Q: The target is PhnG, a subunit of the methylphosphonate degradation complex from Thorsellia: MSDVTLRQYWMKVLSMSDYETLTKLYETLEIDVAYQVIRAPEIGLVQLQGKMGGGGNRFYIGDATMTRAVIQLSTGQYGFGYVIGRDKHHAKLNALIDALMQETSYQPQLLESVIHPLERELEKIKLQKQAEIETSRVDFFTLVRGEDE

The starting binder is an antibody Fv: VH: EVQLQESGPSLVKPSQTLSLTCSVTGDSITRNYWSWIRKFPGNKLEYMGYIKYDGDTYYHPSLKSRISITRDTSKNQHYLQLSSVTTEDTATYYCANTGQGYWGEGTLVTVSA VL: DIVLTQSPATLSVTPGDSVSLSCRASQSVSLYFHWYQQKSHESPRLLIKYISVRESGIPSRFSGSGSGTDFTLSINSVETEDFGMYFCQQTYDYPYTFGGGTKLEIK

Structure prediction before any mutation:
Amino acid sequence: MSDVTLRQYWMKVLSMSDYETLTKLYETLEIDVAYQVIRAPEIGLVQLQGKMGGGGNRFYIGDATMTRAVIQLSTGQYGFGYVIGRDKHHAKLNALIDALMQETSYQPQLLESVIHPLERELEKIKLQKQAEIETSRVDFFTLVRGEDE
Amino acid sequence: EVQLQESGPSLVKPSQTLSLTCSVTGDSITRNYWSWIRKFPGNKLEYMGYIKYDGDTYYHPSLKSRISITRDTSKNQHYLQLSSVTTEDTATYYCANTGQGYWGEGTLVTVSA
Amino acid sequence: DIVLTQSPATLSVTPGDSVSLSCRASQSVSLYFHWYQQKSHESPRLLIKYISVRESGIPSRFSGSGSGTDFTLSINSVETEDFGMYFCQQTYDYPYTFGGGTKLEIK
């Protein structure tokens, strides 16, 4: 995976993450580093797009709130944090992790112990929701057919 | 490669203070938490506490009145002091960052008259 | 403190056997659960993190499973280098705690 593609990957995972889960995963690694807040967390709006049935044309769903932050490590490395919603602490933590992910000494540990576990939790939640939807569709079709009996 | 090495006396008398040094190479101690773990006879492991880069500390509640973890950033070392020791403090002491899988070799400290 | 209870205390097996080690937590630790191996005169070695993720360099014969309060370490076809102590650990809350250990020994 190229450096740009890899960074896009962890930025996506962090932005969609559950703050409580993210915080616990990060805390478990026992990392602590000095940093400065360059741009305080700032709340804004972003356009959402979706696809009908996963394969259809894109359409605008509406706007969502997004919070952004920028930090700089004492080493000079900048980090950018984005989170869907208004959670300023989450945006700042995402920025801190983005900065650390750009350092070779922390990237492997953060990738394996924070980013990948977060992605797995996001996938688990997504699959659970898909299974609930599929179960409801099956039950609905079954109920409709059973009514003729 | 991050490496940790414990050093200090292997024998301490009851009521004295146990003092150990952890030397860190391959990373600066101004980053991460740095912690002490001990393994008792009988294989019980205890997370004793940590020190952060800013000097902030955490101590296991059962040790809070007796434990001190400090650091010297110029030497890239951190230190454990455990006061008023008894024979029940006999253990192998490790310095560590357990979250990232860094462990020292461990040093056996025996508390005996 | 979150208490971790490991069982059995000792497993005596022949190389080639498959074994399972159990660890039970006094409360849910979610996914913040790990396994360590410790051989004689060595430091603890992280083996499995977050229930089921093998640490780099750990053979595929080691696997972890479980959820919440009940966790299992499985070793398929035990090899002679696998004998030693195994500890579970939780990192849900400080103080982080360890189980009492399971000794895997040759029969």

Where do they meet?

A: All structures and binding effects here are computed, not measured. Numbering is sequential along each chain; H: and L: mark the antibody's heavy and light chains, and unprefixed residues are the target's. The heavy chain follows the loop from Glu30 to Ala34, while the light chain covers helices bearing Lys24, Leu25, Thr28 and Pro117.

Q: Describe the change in predicted affinity from L:L31F.

A: It rises. In CDR-L1, leucine touches Glu121, while phenylalanine also reaches Leu25, probably burying more hydrophobic surface. This mutant becomes the parent sequence, the baseline for further mutations.

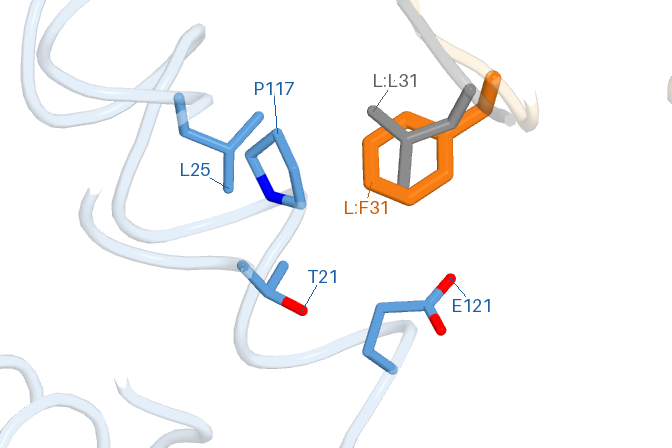
L:L31F, with the old side chain gray, the new one orange, and target Thr21, Leu25, Pro117 and Glu121 blue. Each close-up shows one of several predicted models, with close polar atoms joined by dashes; only those that persist from model to model count as bonds in the text.

Q: True or false: H:Q100Y + L:F31L + L:D93V + L:Y96R binds about as well as the parent sequence.

A: False; predicted binding is far worse. L:Arg96 gains a salt bridge to Glu30, but L:Val93 loses one to Lys24, H:Tyr100 drops a hydrogen bond to the Leu29 backbone, and L:Leu31 gives up Leu25. No single mutation can be blamed.

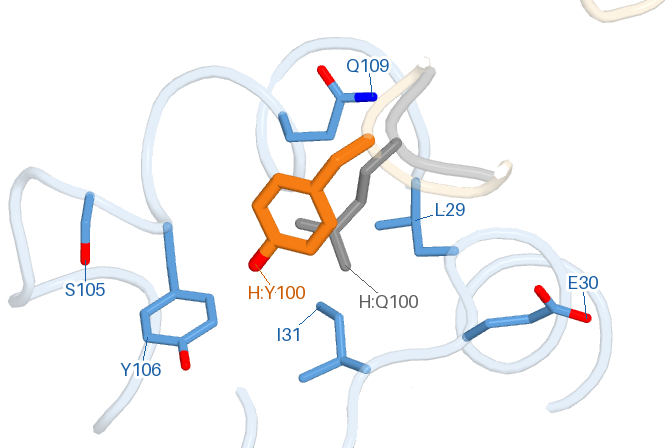
H:Q100Y beside target Leu29, Ile31, Tyr106 and Gln109.

Q: Say we introduce H:T30V + H:R31G + H:N32Q + H:K52T. Gain, loss or no real change?

A: A predicted loss, with a different pose. None of these CDR-H1 and CDR-H2 positions keeps a steady contact. Gone are H:Arg31's salt bridge to Glu103 and H:Asn32's hydrogen bonds to Asp32 and Tyr106.

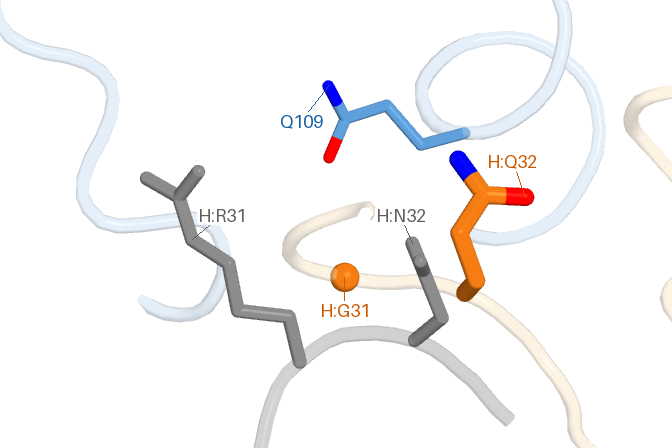
H:R31G + H:N32Q near target Gln109, with the old binder overlaid on the new pose.

Q: What's H:Y53N + H:G99M + L:Y50S + L:T91S likely to do to binding?

A: The prediction is a large drop. L:Ser50 loses tyrosine's packing against Leu25, Ser113 and Pro117, hydrogen bonds to Asp32 and Thr28 disappear, and the antibody shifts.

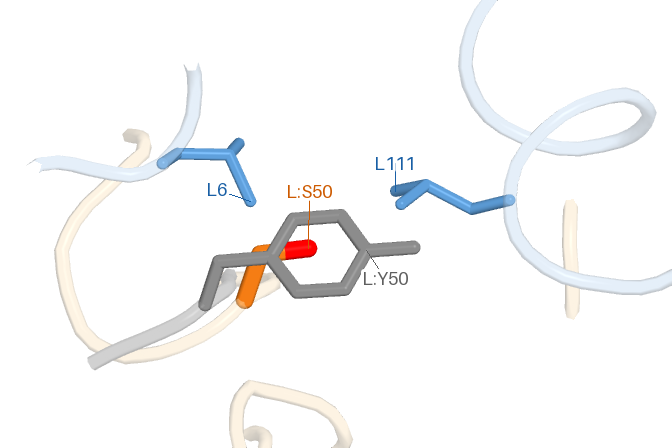
L:Y50S near target Leu6 and Leu111, with the old binder overlaid on the new pose.

Q: How does predicted affinity change with L:V53T + L:Y94H?

A: It rises, and both mutations carry forward. The contacts don't clearly explain why: L:Thr53 only grazes Glu112 and Arg120, and L:His94 loses tyrosine's contacts with Glu27 and Glu30. A new bond from the H:Gly99 backbone to Glu30 may compensate.

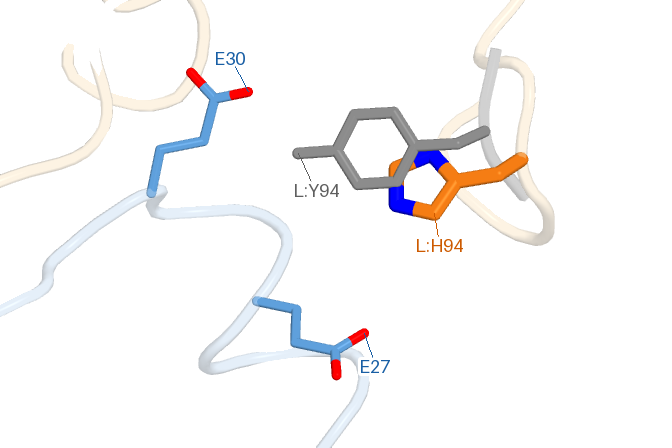
L:Y94H beside target Glu27 and Glu30.

Q: True or false: H:T98L + H:Q100N + L:T91S + L:Y96R roughly matches the parent sequence.

A: False; modelled binding is much weaker. CDR-H3 loses hydrogen bonds to Glu30 from the H:Thr98 hydroxyl and H:Gly99 backbone, and the shorter H:Asn100 no longer reaches Leu29.

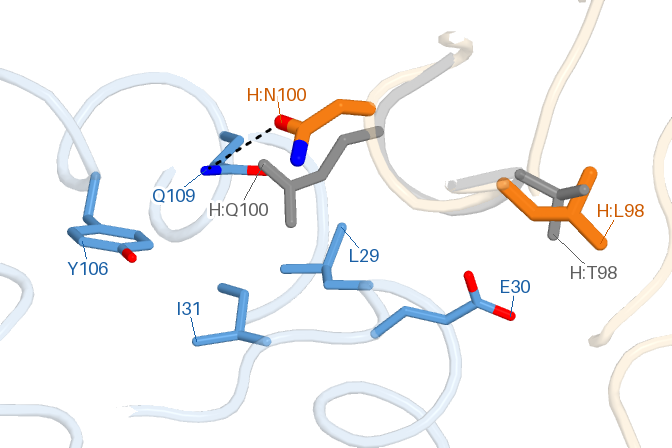
H:Q100N + H:T98L beside target Leu29, Glu30 and Gln109.

Q: Suppose we make H:Q100L + L:Y32F + L:F33L + L:Y96R. Gain, loss or neither?

A: A predicted gain, giving a new parent sequence. H:Leu100 rests against Ile31 and Gln109, while L:Arg96 in CDR-L3 pairs with Glu30 and bonds to the Glu27 backbone. L:Phe32 still covers Lys24 and Leu25; L:Leu33 has no steady contact. Hydrophobic packing and charge pairing plausibly help, but L:Arg96 also appears in much poorer mutants, so the credit belongs to the combination.

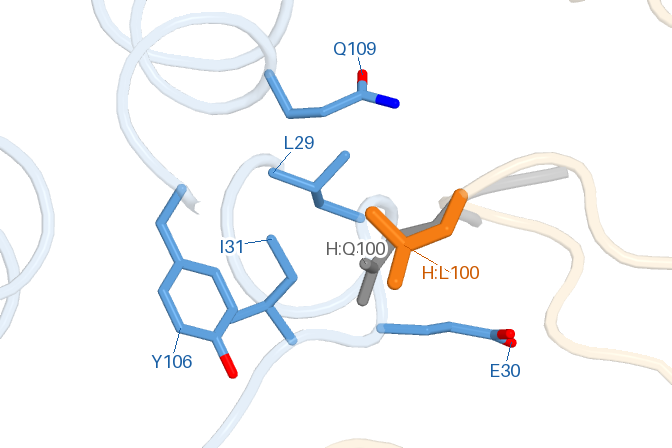
H:Q100L beside target Leu29, Ile31 and Gln109.

Q: What's H:R31I + L:F31N likely to do?

A: Sharply diminish predicted binding. It replaces the arginine touching Val33 and the ring now nestled among Thr21, Leu25, Pro117 and Glu121. The mutant's placement is too uncertain to assign new contacts.

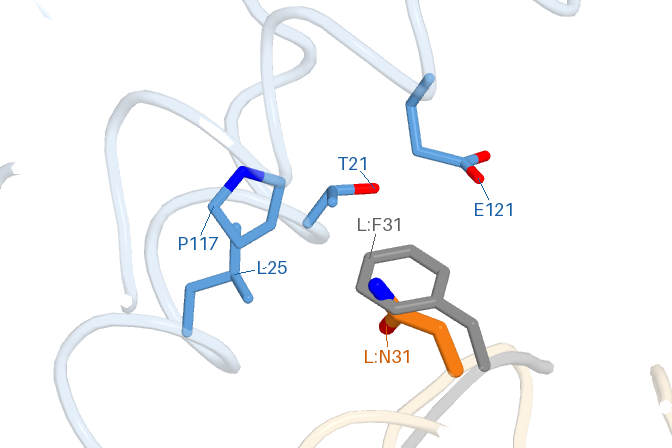
L:F31N overlaid on the parent sequence's pose, near target Thr21, Leu25, Pro117 and Glu121.

Q: Describe how H:N32L affects predicted affinity.

A: It falls. Leucine still touches Ile31 but loses the hydrogen bonds to Asp32 and Tyr106, and H:Lys52's salt bridge to Asp32 breaks too. Asparagine's polar amide seems to hold CDR-H1 in register with the target loop.

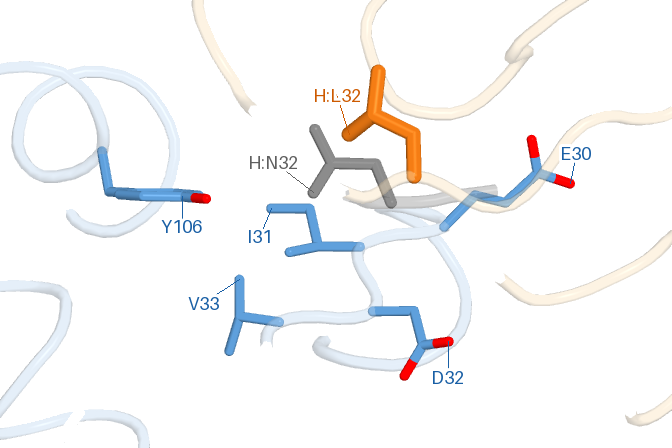
H:N32L beside target Ile31, Asp32 and Tyr106.

Q: True or false: H:L100F + L:H94Y and the parent sequence bind about equally.

A: False; the mutant is predicted to bind far worse. H:Phe100 adds contact with Tyr106 and L:Tyr94 bonds to Glu30, yet H:Asn32 loses its Ile31 packing and backbone pairing with Asp32. The bulkier residues may unsettle CDR-H1.

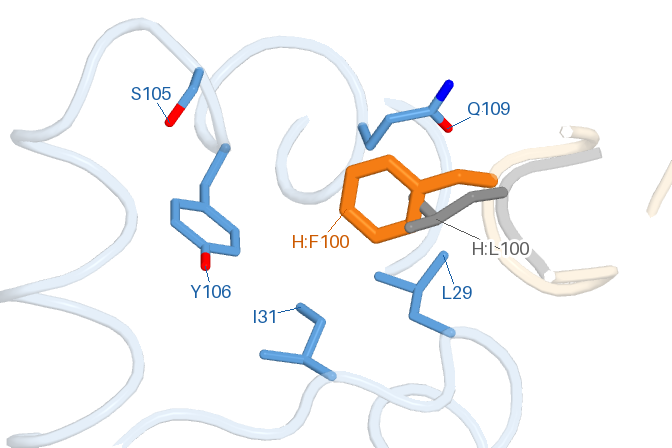
H:L100F beside target Ile31, Tyr106 and Gln109.

Q: Say we introduce H:L100N + L:F31L + L:F32Y + L:H94Y. Gain, loss or no real change?

A: A large predicted loss. No reliable pose emerges, so poorer hydrophobic packing around Ile31 and Leu25 is only a possible explanation.

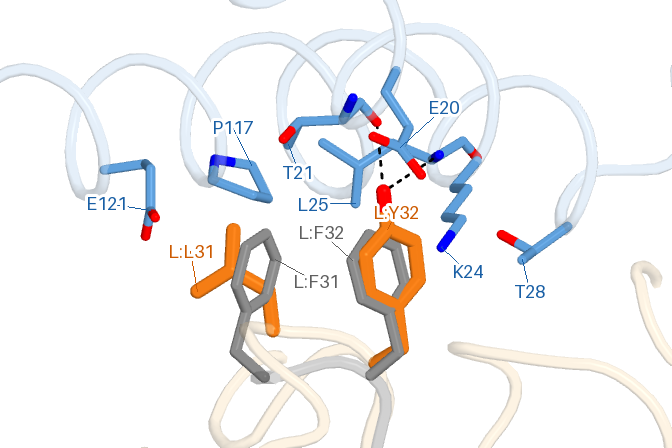
L:F32Y + L:F31L with target Lys24, Leu25, Pro117 and Glu121.

Q: What's the likely effect of H:N97V + H:G99S + H:L100I + L:F31M?

A: Much weaker computed binding. H:Val97 and H:Ser99 forfeit hydrogen bonds to Glu30, although the serine picks up Leu29. H:Ile100 leaves Ile31 and Gln109, and L:Met31 retains only Glu121.

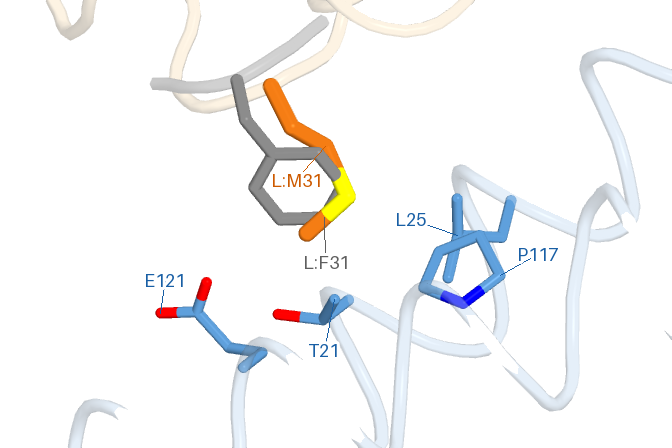
L:F31M beside target Thr21, Leu25, Pro117 and Glu121.

Q: Describe the change in predicted affinity from H:Y53K.

A: It holds about steady, and the parent sequence stays. Like tyrosine, lysine lies along Asp32, Val33 and Ala34, suggesting its long aliphatic stem can stand in for the ring in CDR-H2.

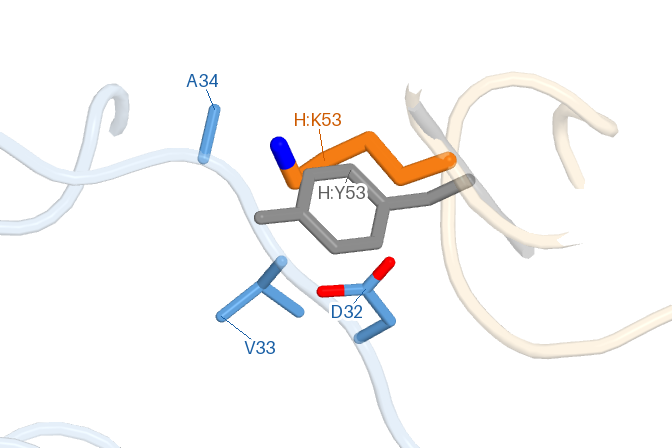
H:Y53K beside target Asp32, Val33 and Ala34.

Q: True or false: L:Y50N binds about as well as the parent sequence.

A: False; predicted binding is worse. This CDR-L2 tyrosine spans Leu25, Thr28, Ser113 and Pro117 and bonds to the Ser113 backbone. Asparagine merely brushes that surface, apparently too small to fill the space.

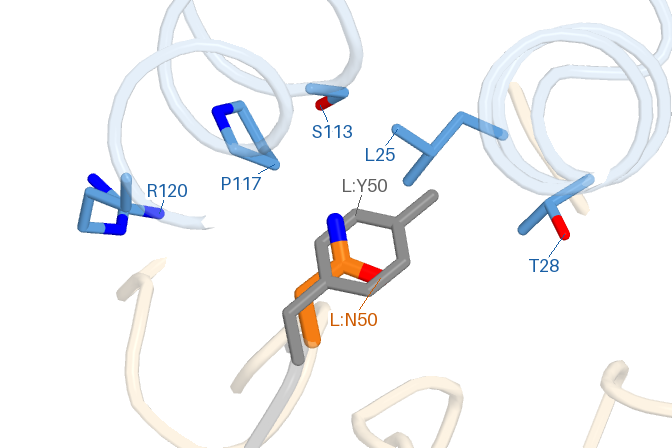
L:Y50N beside target Leu25, Thr28, Ser113 and Pro117.

Q: Suppose we make H:R31L + H:Y33T + H:K52D + L:F31Y. Gain, loss or neither?

A: A large predicted loss, without a trustworthy pose. The mutations remove H:Tyr33's ring from Glu30 and Ile31 and reverse the charge paired with Asp32. Either could hurt, but neither is isolated.

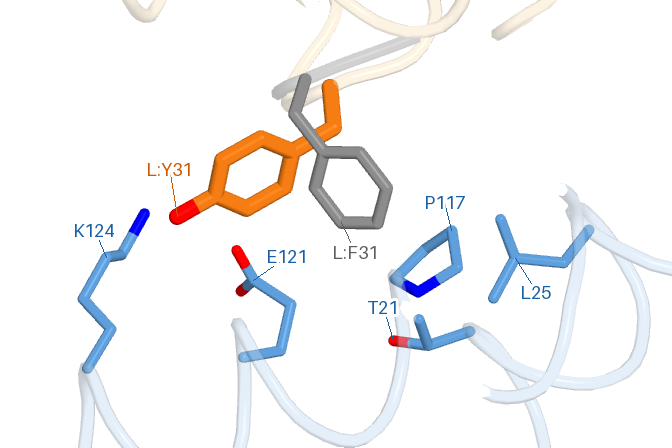
L:F31Y overlaid on the parent sequence's pose, near target Thr21, Leu25, Pro117 and Glu121.

Q: Which design is best overall?

A: The one carrying H:Q100L + L:L31F + L:Y32F + L:F33L + L:V53T + L:Y94H + L:Y96R. It is predicted to bind far better than the start, with a confidently modelled interface: VH: EVQLQESGPSLVKPSQTLSLTCSVTGDSITRNYWSWIRKFPGNKLEYMGYIKYDGDTYYHPSLKSRISITRDTSKNQHYLQLSSVTTEDTATYYCANTGLGYWGEGTLVTVSA VL: DIVLTQSPATLSVTPGDSVSLSCRASQSVSFFLHWYQQKSHESPRLLIKYISTRESGIPSRFSGSGSGTDFTLSINSVETEDFGMYFCQQTYDHPRTFGGGTKLEIK

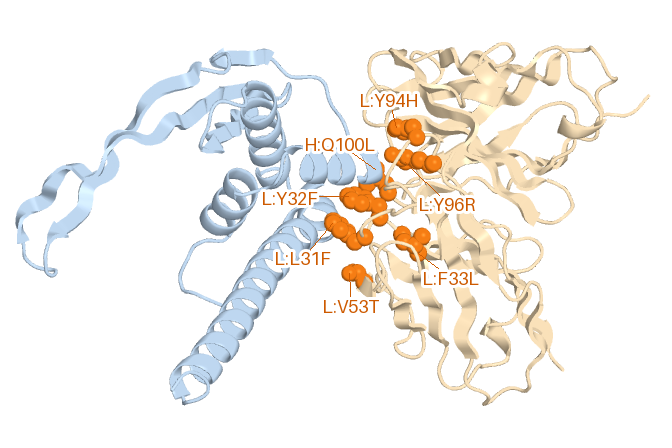
The final complex, with the target pale blue, the binder pale orange and side chains that differ from the start as orange spheres.

Q: What does this target want from a binder?

A: On the helices around Leu25 and Pro117, the predictions favor aromatic rings, L:Phe31 and L:Tyr50. At Asp32 and Tyr106, they favor the small amide of H:Asn32. Single mutations support each of these, and show that H:Tyr53 can give way to lysine.

Less directly, they favor hydrogen bonds to Glu30 from H:Asn97, H:Thr98 and H:Gly99, positive charges facing the acidic loop at L:Arg96 and H:Lys52, and hydrophobic H:Leu100 against Ile31. They argue against shrinking the light chain's key rings or stripping the loop's polar partners. Aromatic residues, asparagine and isoleucine at H:100 also look unfavorable, though each appears only alongside other mutations.